# Mutating a helical minibinder against a TRAM domain-containing protein

The target was a TRAM domain-containing protein from Sphingomonadaceae, possibly just one domain of it: MDERLKTLQAQIIADQLAFNQATVGKRTRVLIEKPGRKPGQLVGKSPWLQSVHVYADGARIGDMIDVDIVSAGPNSLAGELTTRKEAA

The starting design was a minibinder of 92 residues: SKRKRFLELLKMAKEVMIEFDRELKKSKAPDAEEKRKKVRAYLKALDKLESEAIYANEKKNGEAISMRLYNKFYRVGRRFILMKSRWLEEQQ

Structure prediction before any mutation:
């Protein structure tokens, strides 16, 4: 296997994880794109094209919702709905 | 600097992609030309990202790179890596 291919893959994964981890604790707008794997779970995109999983009963595909980011992996973020009283 | 590291990653990715395109040119596998088209599209995408990174440096703080640019690169890079890894397995 090409060692540069391995190096490139490792650098991409590390950079994505670091960026995703730096997003934890922040609030972001998420465009809902599709249902997730679990009941009530949806998947959307942040403004920076990160995948965000969130339980958002009542939201529809195409909705733009405010999400608090609570955890991160190399490929995706987990979010929670922002309460309107705190968002105001 | 984040911009310097981004450009270094782009350079490495382009070099690996160009080399893979040359390998595909020599191949007699029936799907080699289809893969070459994808690699050339990836190279065009990287050239665009490189231009955007250089332009942002000239117009704004040169040490700041939009995370949208990073994530666009990561998407292309992961697609290429998957394709090349599958190609190498198929040639074994």
């Amino acid at each position: 296997m090409d060692e540069r291919l391995k190096t490139l893959q490792a650098q991409i994964i590390a950079d994505q994880l670091a960026f995703n981890q730096a997003t934890v604790g922040k609030r972001t707008r998420v465009l809902i794109e599709k249902p997730g794997r679990k009941p009530g779970q949806l998947v959307g995109k942040s403004p920076w094209l990160q995948s965000v999983h969130v339980y958002a009963d009542g939201a529809r595909i195409g909705d733009m919702i405010d999400v608090d980011i609570v955890s991160a992996g190399p490929n995706s973020l987990a979010g929670e709905l922002t309460t309107r009283k705190e968002a105001a | 600097s984040k911009r310097k590291r981004f450009l270094e990653l782009l350079k490495m990715a382009k070099e690996v992609m160009i080399e893979f395109d040359r390998e595909l040119k020599k191949s007699k596998a029936p799907d080699a030309e289809e893969k070459r088209k994808k690699v050339r599209a990836y190279l065009k995408a990287l050239d665009k990202l490189e231009s955007e990174a250089i332009y942002a440096n000239e117009k704004k703080n040169g040490e700041a790179i939009s995370m949208r640019l990073y994530n666009k690169f990561y998407r292309v890079g992961r697609r290429f890596i998957l394709m090349k890894s599958r190609w190498l397995e198929e040639q074994q």

The site ran along a helical stretch of the target, from D2 to F19, and continued onto a loop carrying P47 and W48. Much of it was nonpolar, including L5, L8, I12, F19 and W48, with charged and polar residues such as R4, D15 and Q16 alongside. Every structure and binding effect described here was predicted by computation, and none was measured.

The binder met this surface with two helices. On helix 1, L9, M12, A13 and V16 lay against the target between R4 and Q11, and E19 formed a salt bridge with target R4. On helix 3, I81 and K84 sat at the target's L5 end, F73 and Y74 covered target I12, and M67, R68 and N71 gathered around target W48. Each mutant was built on the best design so far, the incumbent, and compared with it.

## The face of the target helix

The first mutant combined V16D and R78F, and was computed to be unfavorable. Binder V16, on helix 1, had rested against target R4, while R78, on helix 3, had only brushed target I12, Q16 and N75. The mutant could not be placed on the target with confidence, so there were no new contacts to read. Aspartate might seem a natural partner for arginine, but it is short, favors helices poorly and is costly to shield from water. That may have been the trouble, though the phenylalanine could equally have been responsible.

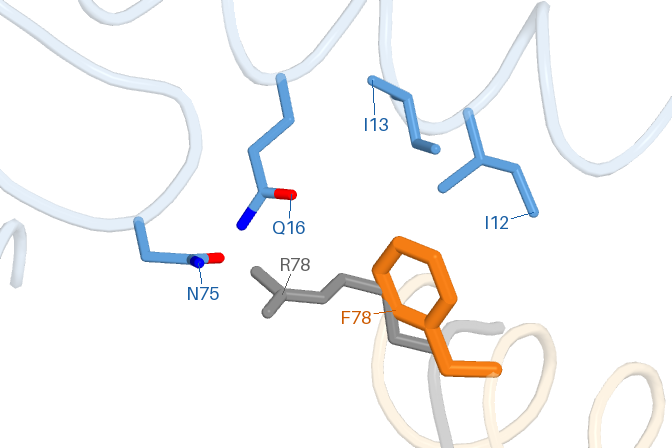
R78F beside target I12, I13, Q16 and N75, with the old side chain in gray, the new one in orange and the target's residues in blue. Each close-up shows one of several predicted models, with close polar atoms joined by dashes; only those that persist from model to model count as bonds in the text.

Y74E was computed to be unfavorable. The binder's tyrosine had lain across target I12, D15 and Q16, in the middle of the site, and with glutamate there the model gave no reliable complex. The likely explanation was that the edit took nonpolar cover away from I12 while bringing a negative charge up to D15.

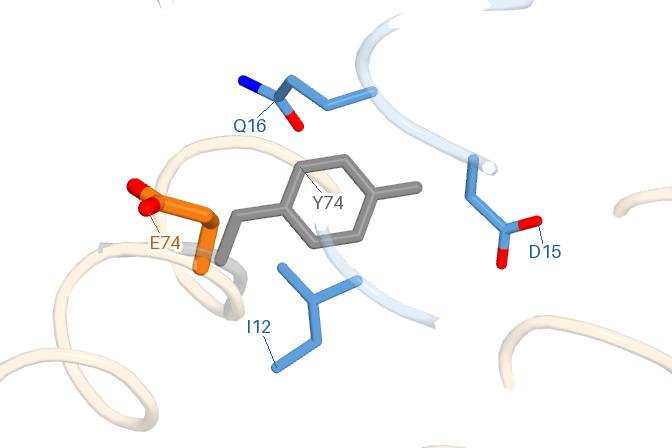
Y74E with target I12, D15 and Q16.

For E19A, on helix 1, the computed effect was neutral, and the incumbent stayed. Binder E19 had paired with target R4, but had also sat near the like charge of target D2. Alanine only grazed target M1. Binder E15, one turn away, took over the bridge to R4, while binder N71 lost its side-chain contact with target W48. The bridge from position 19 thus seemed dispensable, perhaps because a neighbor could supply it and a repulsion disappeared at the same time.

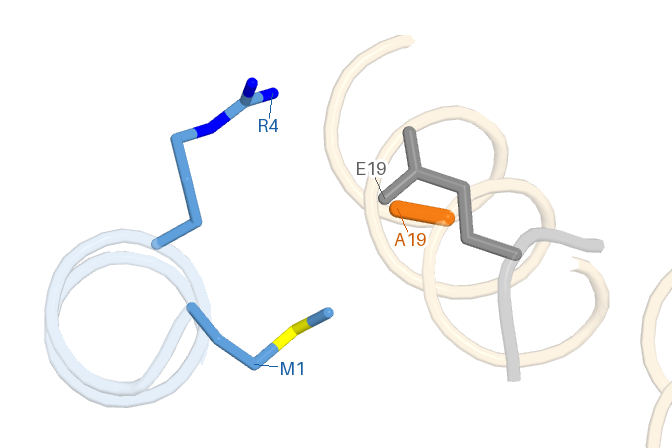
E19A with target M1 and R4.

Pairing I81Y with K84Y, near the end of helix 3, gave a mutant computed to be unfavorable. Binder I81 had fitted against target L5, L8 and Q9, and K84 had leaned on L5. No dependable binding arrangement emerged with the tyrosines. Two large rings may have been too much where the helices already approached closely, but their effects could not be separated.

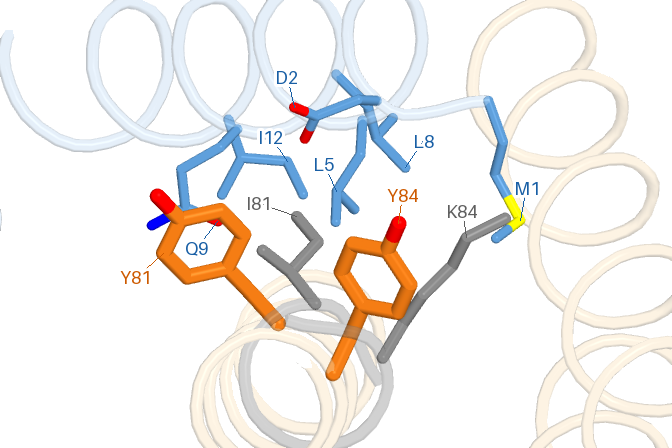
I81Y and K84Y with target residues including L5, L8, Q9 and I12.

Y74L together with R78K made no appreciable computed difference, and neither edit was kept. Leucine reached the same target residues as the tyrosine had, I12, D15 and Q16. Where arginine had made only glancing contact, lysine lay against I12 and hydrogen-bonded to Q16. Binder Y70 also settled against target D15 and formed a hydrogen bond with it. These extra interactions did not add up to a predicted gain.

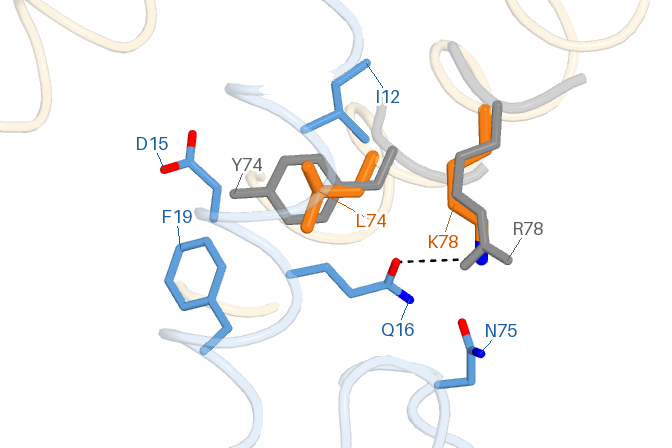
Y74L and R78K with target I12, D15, Q16, F19 and N75.

A mutant carrying N71Y and I81Y was computed to be unfavorable. Binder N71 had touched target F19 and W48 and hydrogen-bonded to the W48 backbone, while I81 had sat farther along the same helix, against target L5, L8 and Q9. The position of the mutant on the target was left uncertain. I81Y had now appeared in two unfavorable mutants, which made it a suspect, although crowding by tyrosine at 71 was also plausible.

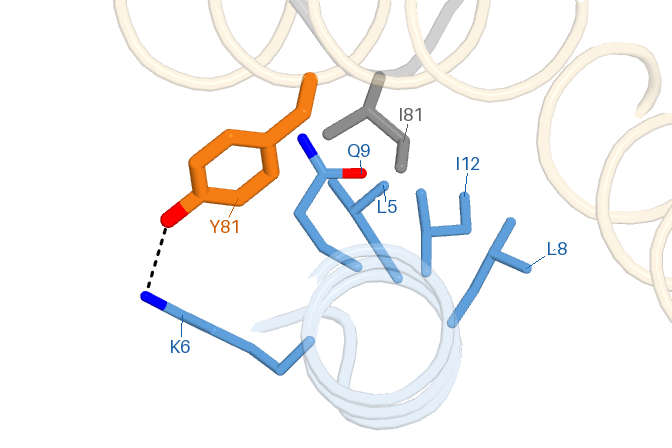
I81Y with target L5, K6, L8, Q9 and I12.

Taken alone, Y74L was computed to be neutral and was not adopted. Leucine kept the contacts with target I12 and Q16 and gave up D15, which binder Y70 again picked up with a hydrogen bond. Binder E15 gained a salt bridge to target R4, and binder R68 drew away from target W48. Set beside the glutamate result, this suggested that position 74 needed nonpolar bulk, and that the ring and hydroxyl were optional.

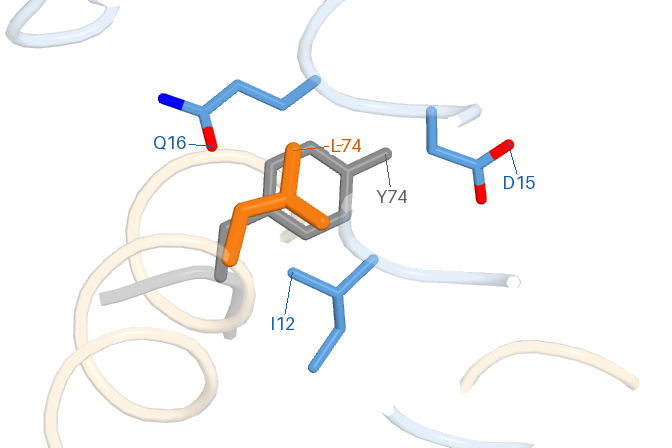
Y74L with target I12, D15 and Q16.

## The margins and helix 1

R75L, on helix 3, was computed to be favorable, and this mutant became the incumbent. The binder's arginine had just skimmed target L49, and the leucine made no lasting contact with the target, so the contacts did not explain the gain. Removing a positive charge from a very basic helix may have helped the binder hold its shape.

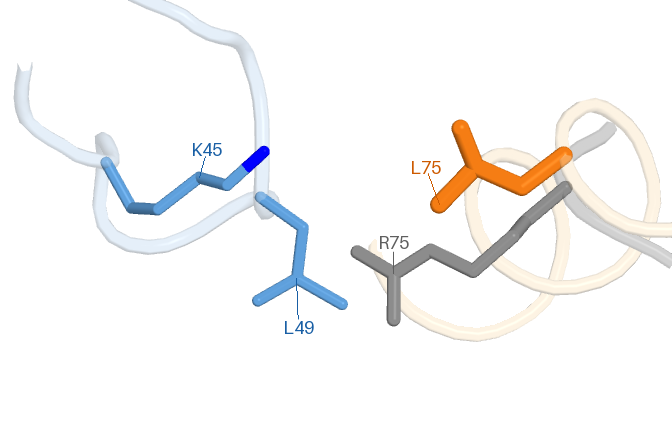
R75L with target K45 and L49.

With F20W, the computed effect was unfavorable. Binder F20, on helix 1, had only a fleeting contact with target M1, yet the tryptophan mutant had no trustworthy placement. So small a contact could hardly account for this. Possibly the larger ring disturbed the binder's own core.

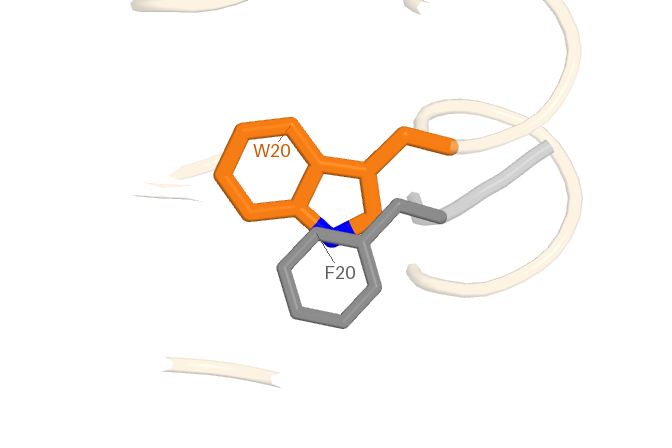
F20W, with no target residue close enough to be drawn.

L9F was computed to be unfavorable. Binder L9, near the start of helix 1, had rested on target Q11, and phenylalanine left the model unsure how the proteins met. Both side chains are hydrophobic, so shape was the more likely cause, with a rigid, flat ring fitting poorly in a space that suited leucine.

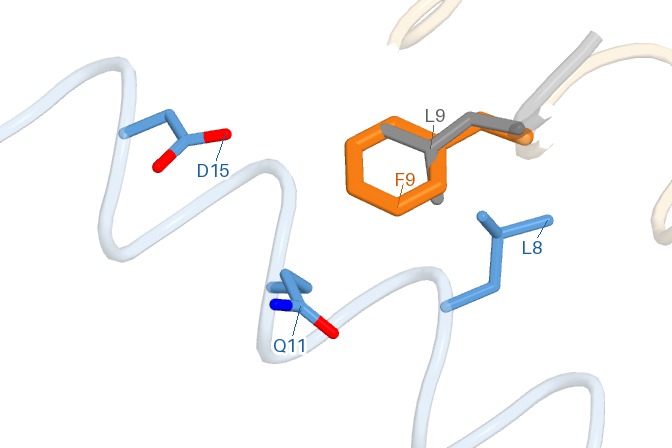
L9F with target L8, Q11 and D15.

## Around target F19 and W48

N71G was computed to be strongly favorable and was carried forward. In the incumbent, the binder's asparagine had touched target F19 and hydrogen-bonded to the backbone of W48. Glycine gave up that bond and lay only lightly against F19, W48 and L49. Elsewhere, binder Y70 gained contact with F19 and binder L9 with target L8 and I12, while Y74 lost I12.

Glycine usually destabilizes a helix, so the gain probably came from fit: without a side chain at 71, helix 3 could settle differently against the target's aromatic residues. That reading was consistent with the earlier unfavorable mutant containing tyrosine here. A hydrogen bond may be worth less than the room its side chain takes up.

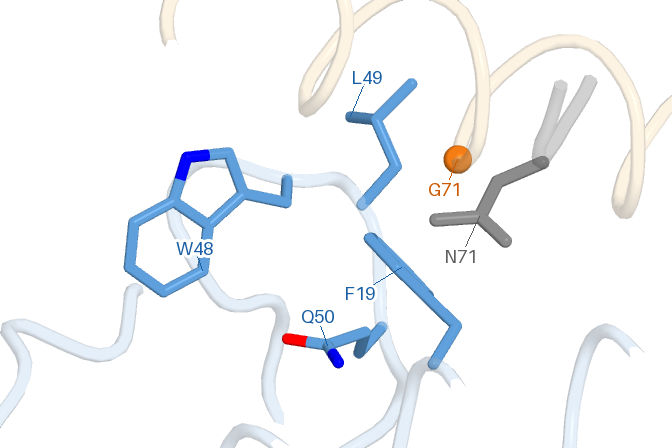
N71G with target F19, W48, L49 and Q50.

Next came Y70M with Y74L, a combination computed to be favorable, and both edits joined the incumbent. Methionine kept the contact with target F19, and leucine kept those with target D15, Q16 and F19. Binder M67 now reached target K26, and binder R78 shifted from target I12 to Q16, while L9 lost its recent contacts with target L8 and I12. Aliphatic side chains may have molded around F19 more easily than two tyrosines. Y74L had been neutral alone, but that was before the edits at 71 and 75, so the credit could not simply go to Y70M.

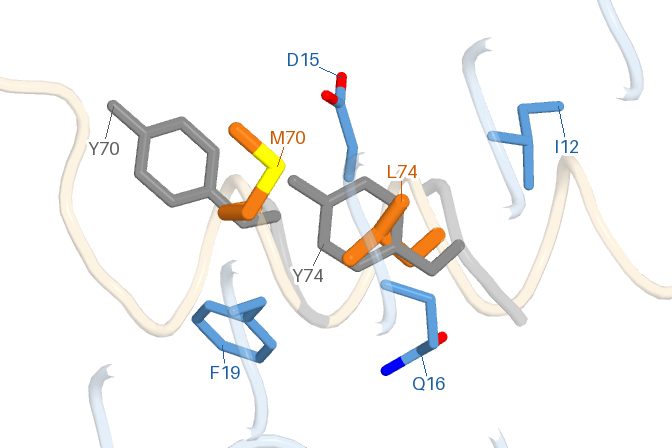
Y70M and Y74L with target I12, D15, Q16 and F19.

## The ends of the interface and the surface beyond

The charge reversal E23K was computed to be strongly unfavorable. Binder E23, on helix 1, had no persistent contact with the target, and the lysine mutant yielded no convincing complex. No lost contact explained this. The binder was already rich in lysine and arginine, and the glutamate may have been helping to balance them.

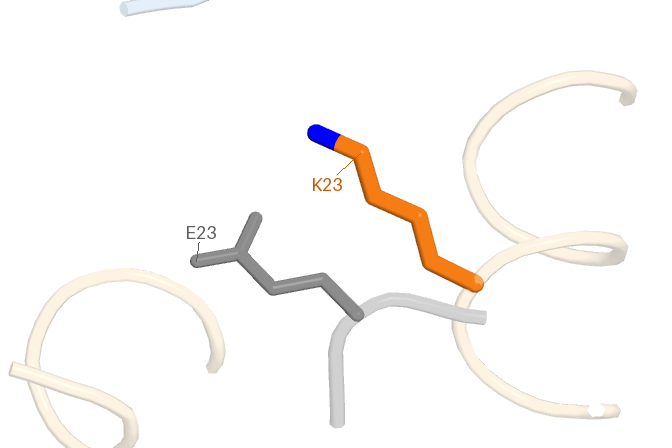
E23K, with no target residue near enough to be shown.

A64E and I81V, at opposite ends of helix 3, were together computed to be favorable, and both were retained. Binder A64 had stood clear of the target, whereas glutamate just reached target W48. Valine kept the isoleucine's contacts with target L8 and Q9 and added L5, although binder R78 let go of target Q16. The smaller side chain may have let the helices sit closer, in keeping with the unfavorable mutants that had tyrosine at 81. The added negative charge could also have contributed, and neither edit was tested alone.

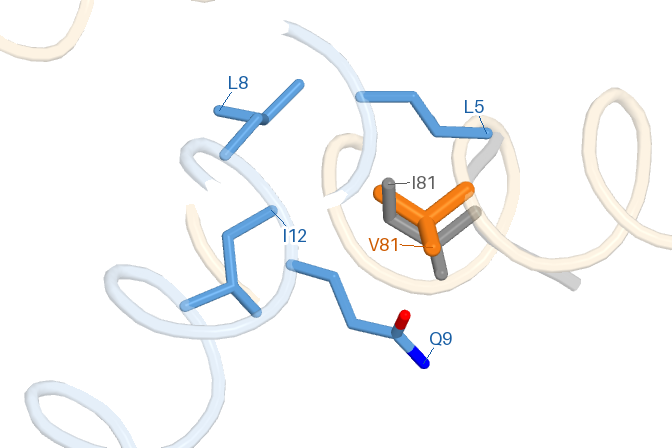
I81V with target L5, L8, Q9 and I12.

On helix 2, R40Q was computed to be unfavorable by a wide margin. Neither side chain engaged the target in any sustained way. Even so, binder M67 lost target K26 and binder F80 lost target L8, while R78 gained a hydrogen bond to target N75. The effect was presumably indirect, perhaps through the way helix 2 supported the binding helices. It also showed that removing positive charge was no general recipe.

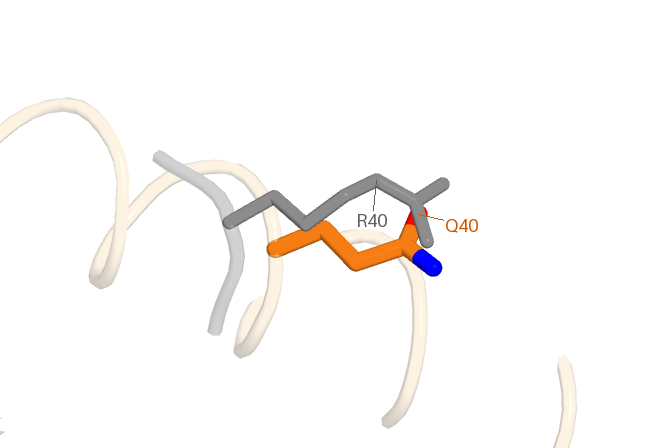
R40Q, with no target residue close enough to be drawn.

The mutant with E23K and R68M was computed to be strongly unfavorable. Binder position 23 stayed away from the target, and methionine at 68 grazed target P47 and W48 much as arginine had. Binder F80 again lost target L8, and R78 again hydrogen-bonded to target N75. Since E23K had been strongly unfavorable alone, it was the likelier cause, and little could be concluded about R68M.

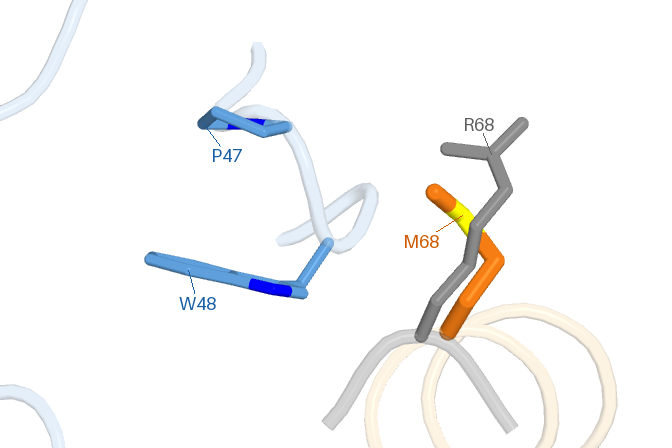
R68M with target P47 and W48.

## What the target wants from a binder

The best design was the incumbent carrying A64E, Y70M, N71G, Y74L, R75L and I81V: SKRKRFLELLKMAKEVMIEFDRELKKSKAPDAEEKRKKVRAYLKALDKLESEAIYANEKKNGEEISMRLMGKFLLVGRRFVLMKSRWLEEQQ

It was computed to be far more favorable than the starting design, and its interface was predicted with confidence.

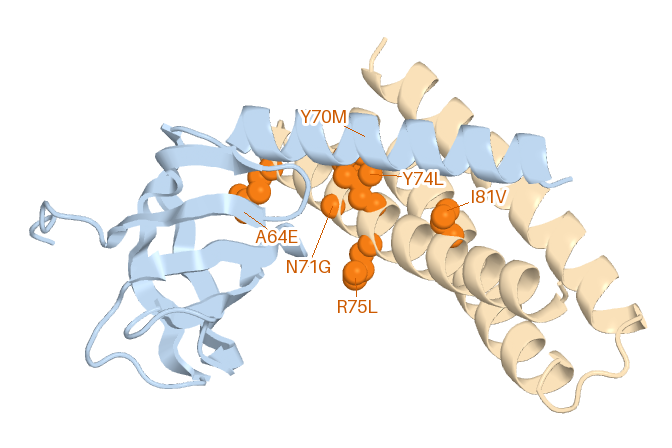
The whole final complex, with the target in pale blue, the binder in pale orange and the side chains that differ from the start as orange spheres.

The predictions favored a continuous nonpolar surface along the target helix. Binder M12, A13, V16, F80 and V81 surrounded target L8, with V81 and K84 against L5 and binder L9 against Q11. Binder F73 and L74 covered target I12, and M67, M70 and L74 enclosed target F19, with M67 extending to K26 and W48. Salt bridges lay at the edges, from binder R5 to target D15 and from binder E19 to target R4, although the latter seemed replaceable.

The clearest predicted preference was for glycine over asparagine at binder position 71, opposite target F19 and W48. Position 74 accepted leucine or tyrosine but not glutamate, and leucine was preferred to arginine at 75. Methionine at 70, glutamate at 64 and valine at 81 each belonged to a favorable pair of edits. The predictions argued against larger aromatic side chains at 9 and 20 and, less certainly because other edits came with them, against aspartate at 16, phenylalanine at 78 and tyrosine at 71, 81 or 84. They also favored keeping binder E23 and R40, whose replacement carried a large computed cost even though neither made steady contact with the target.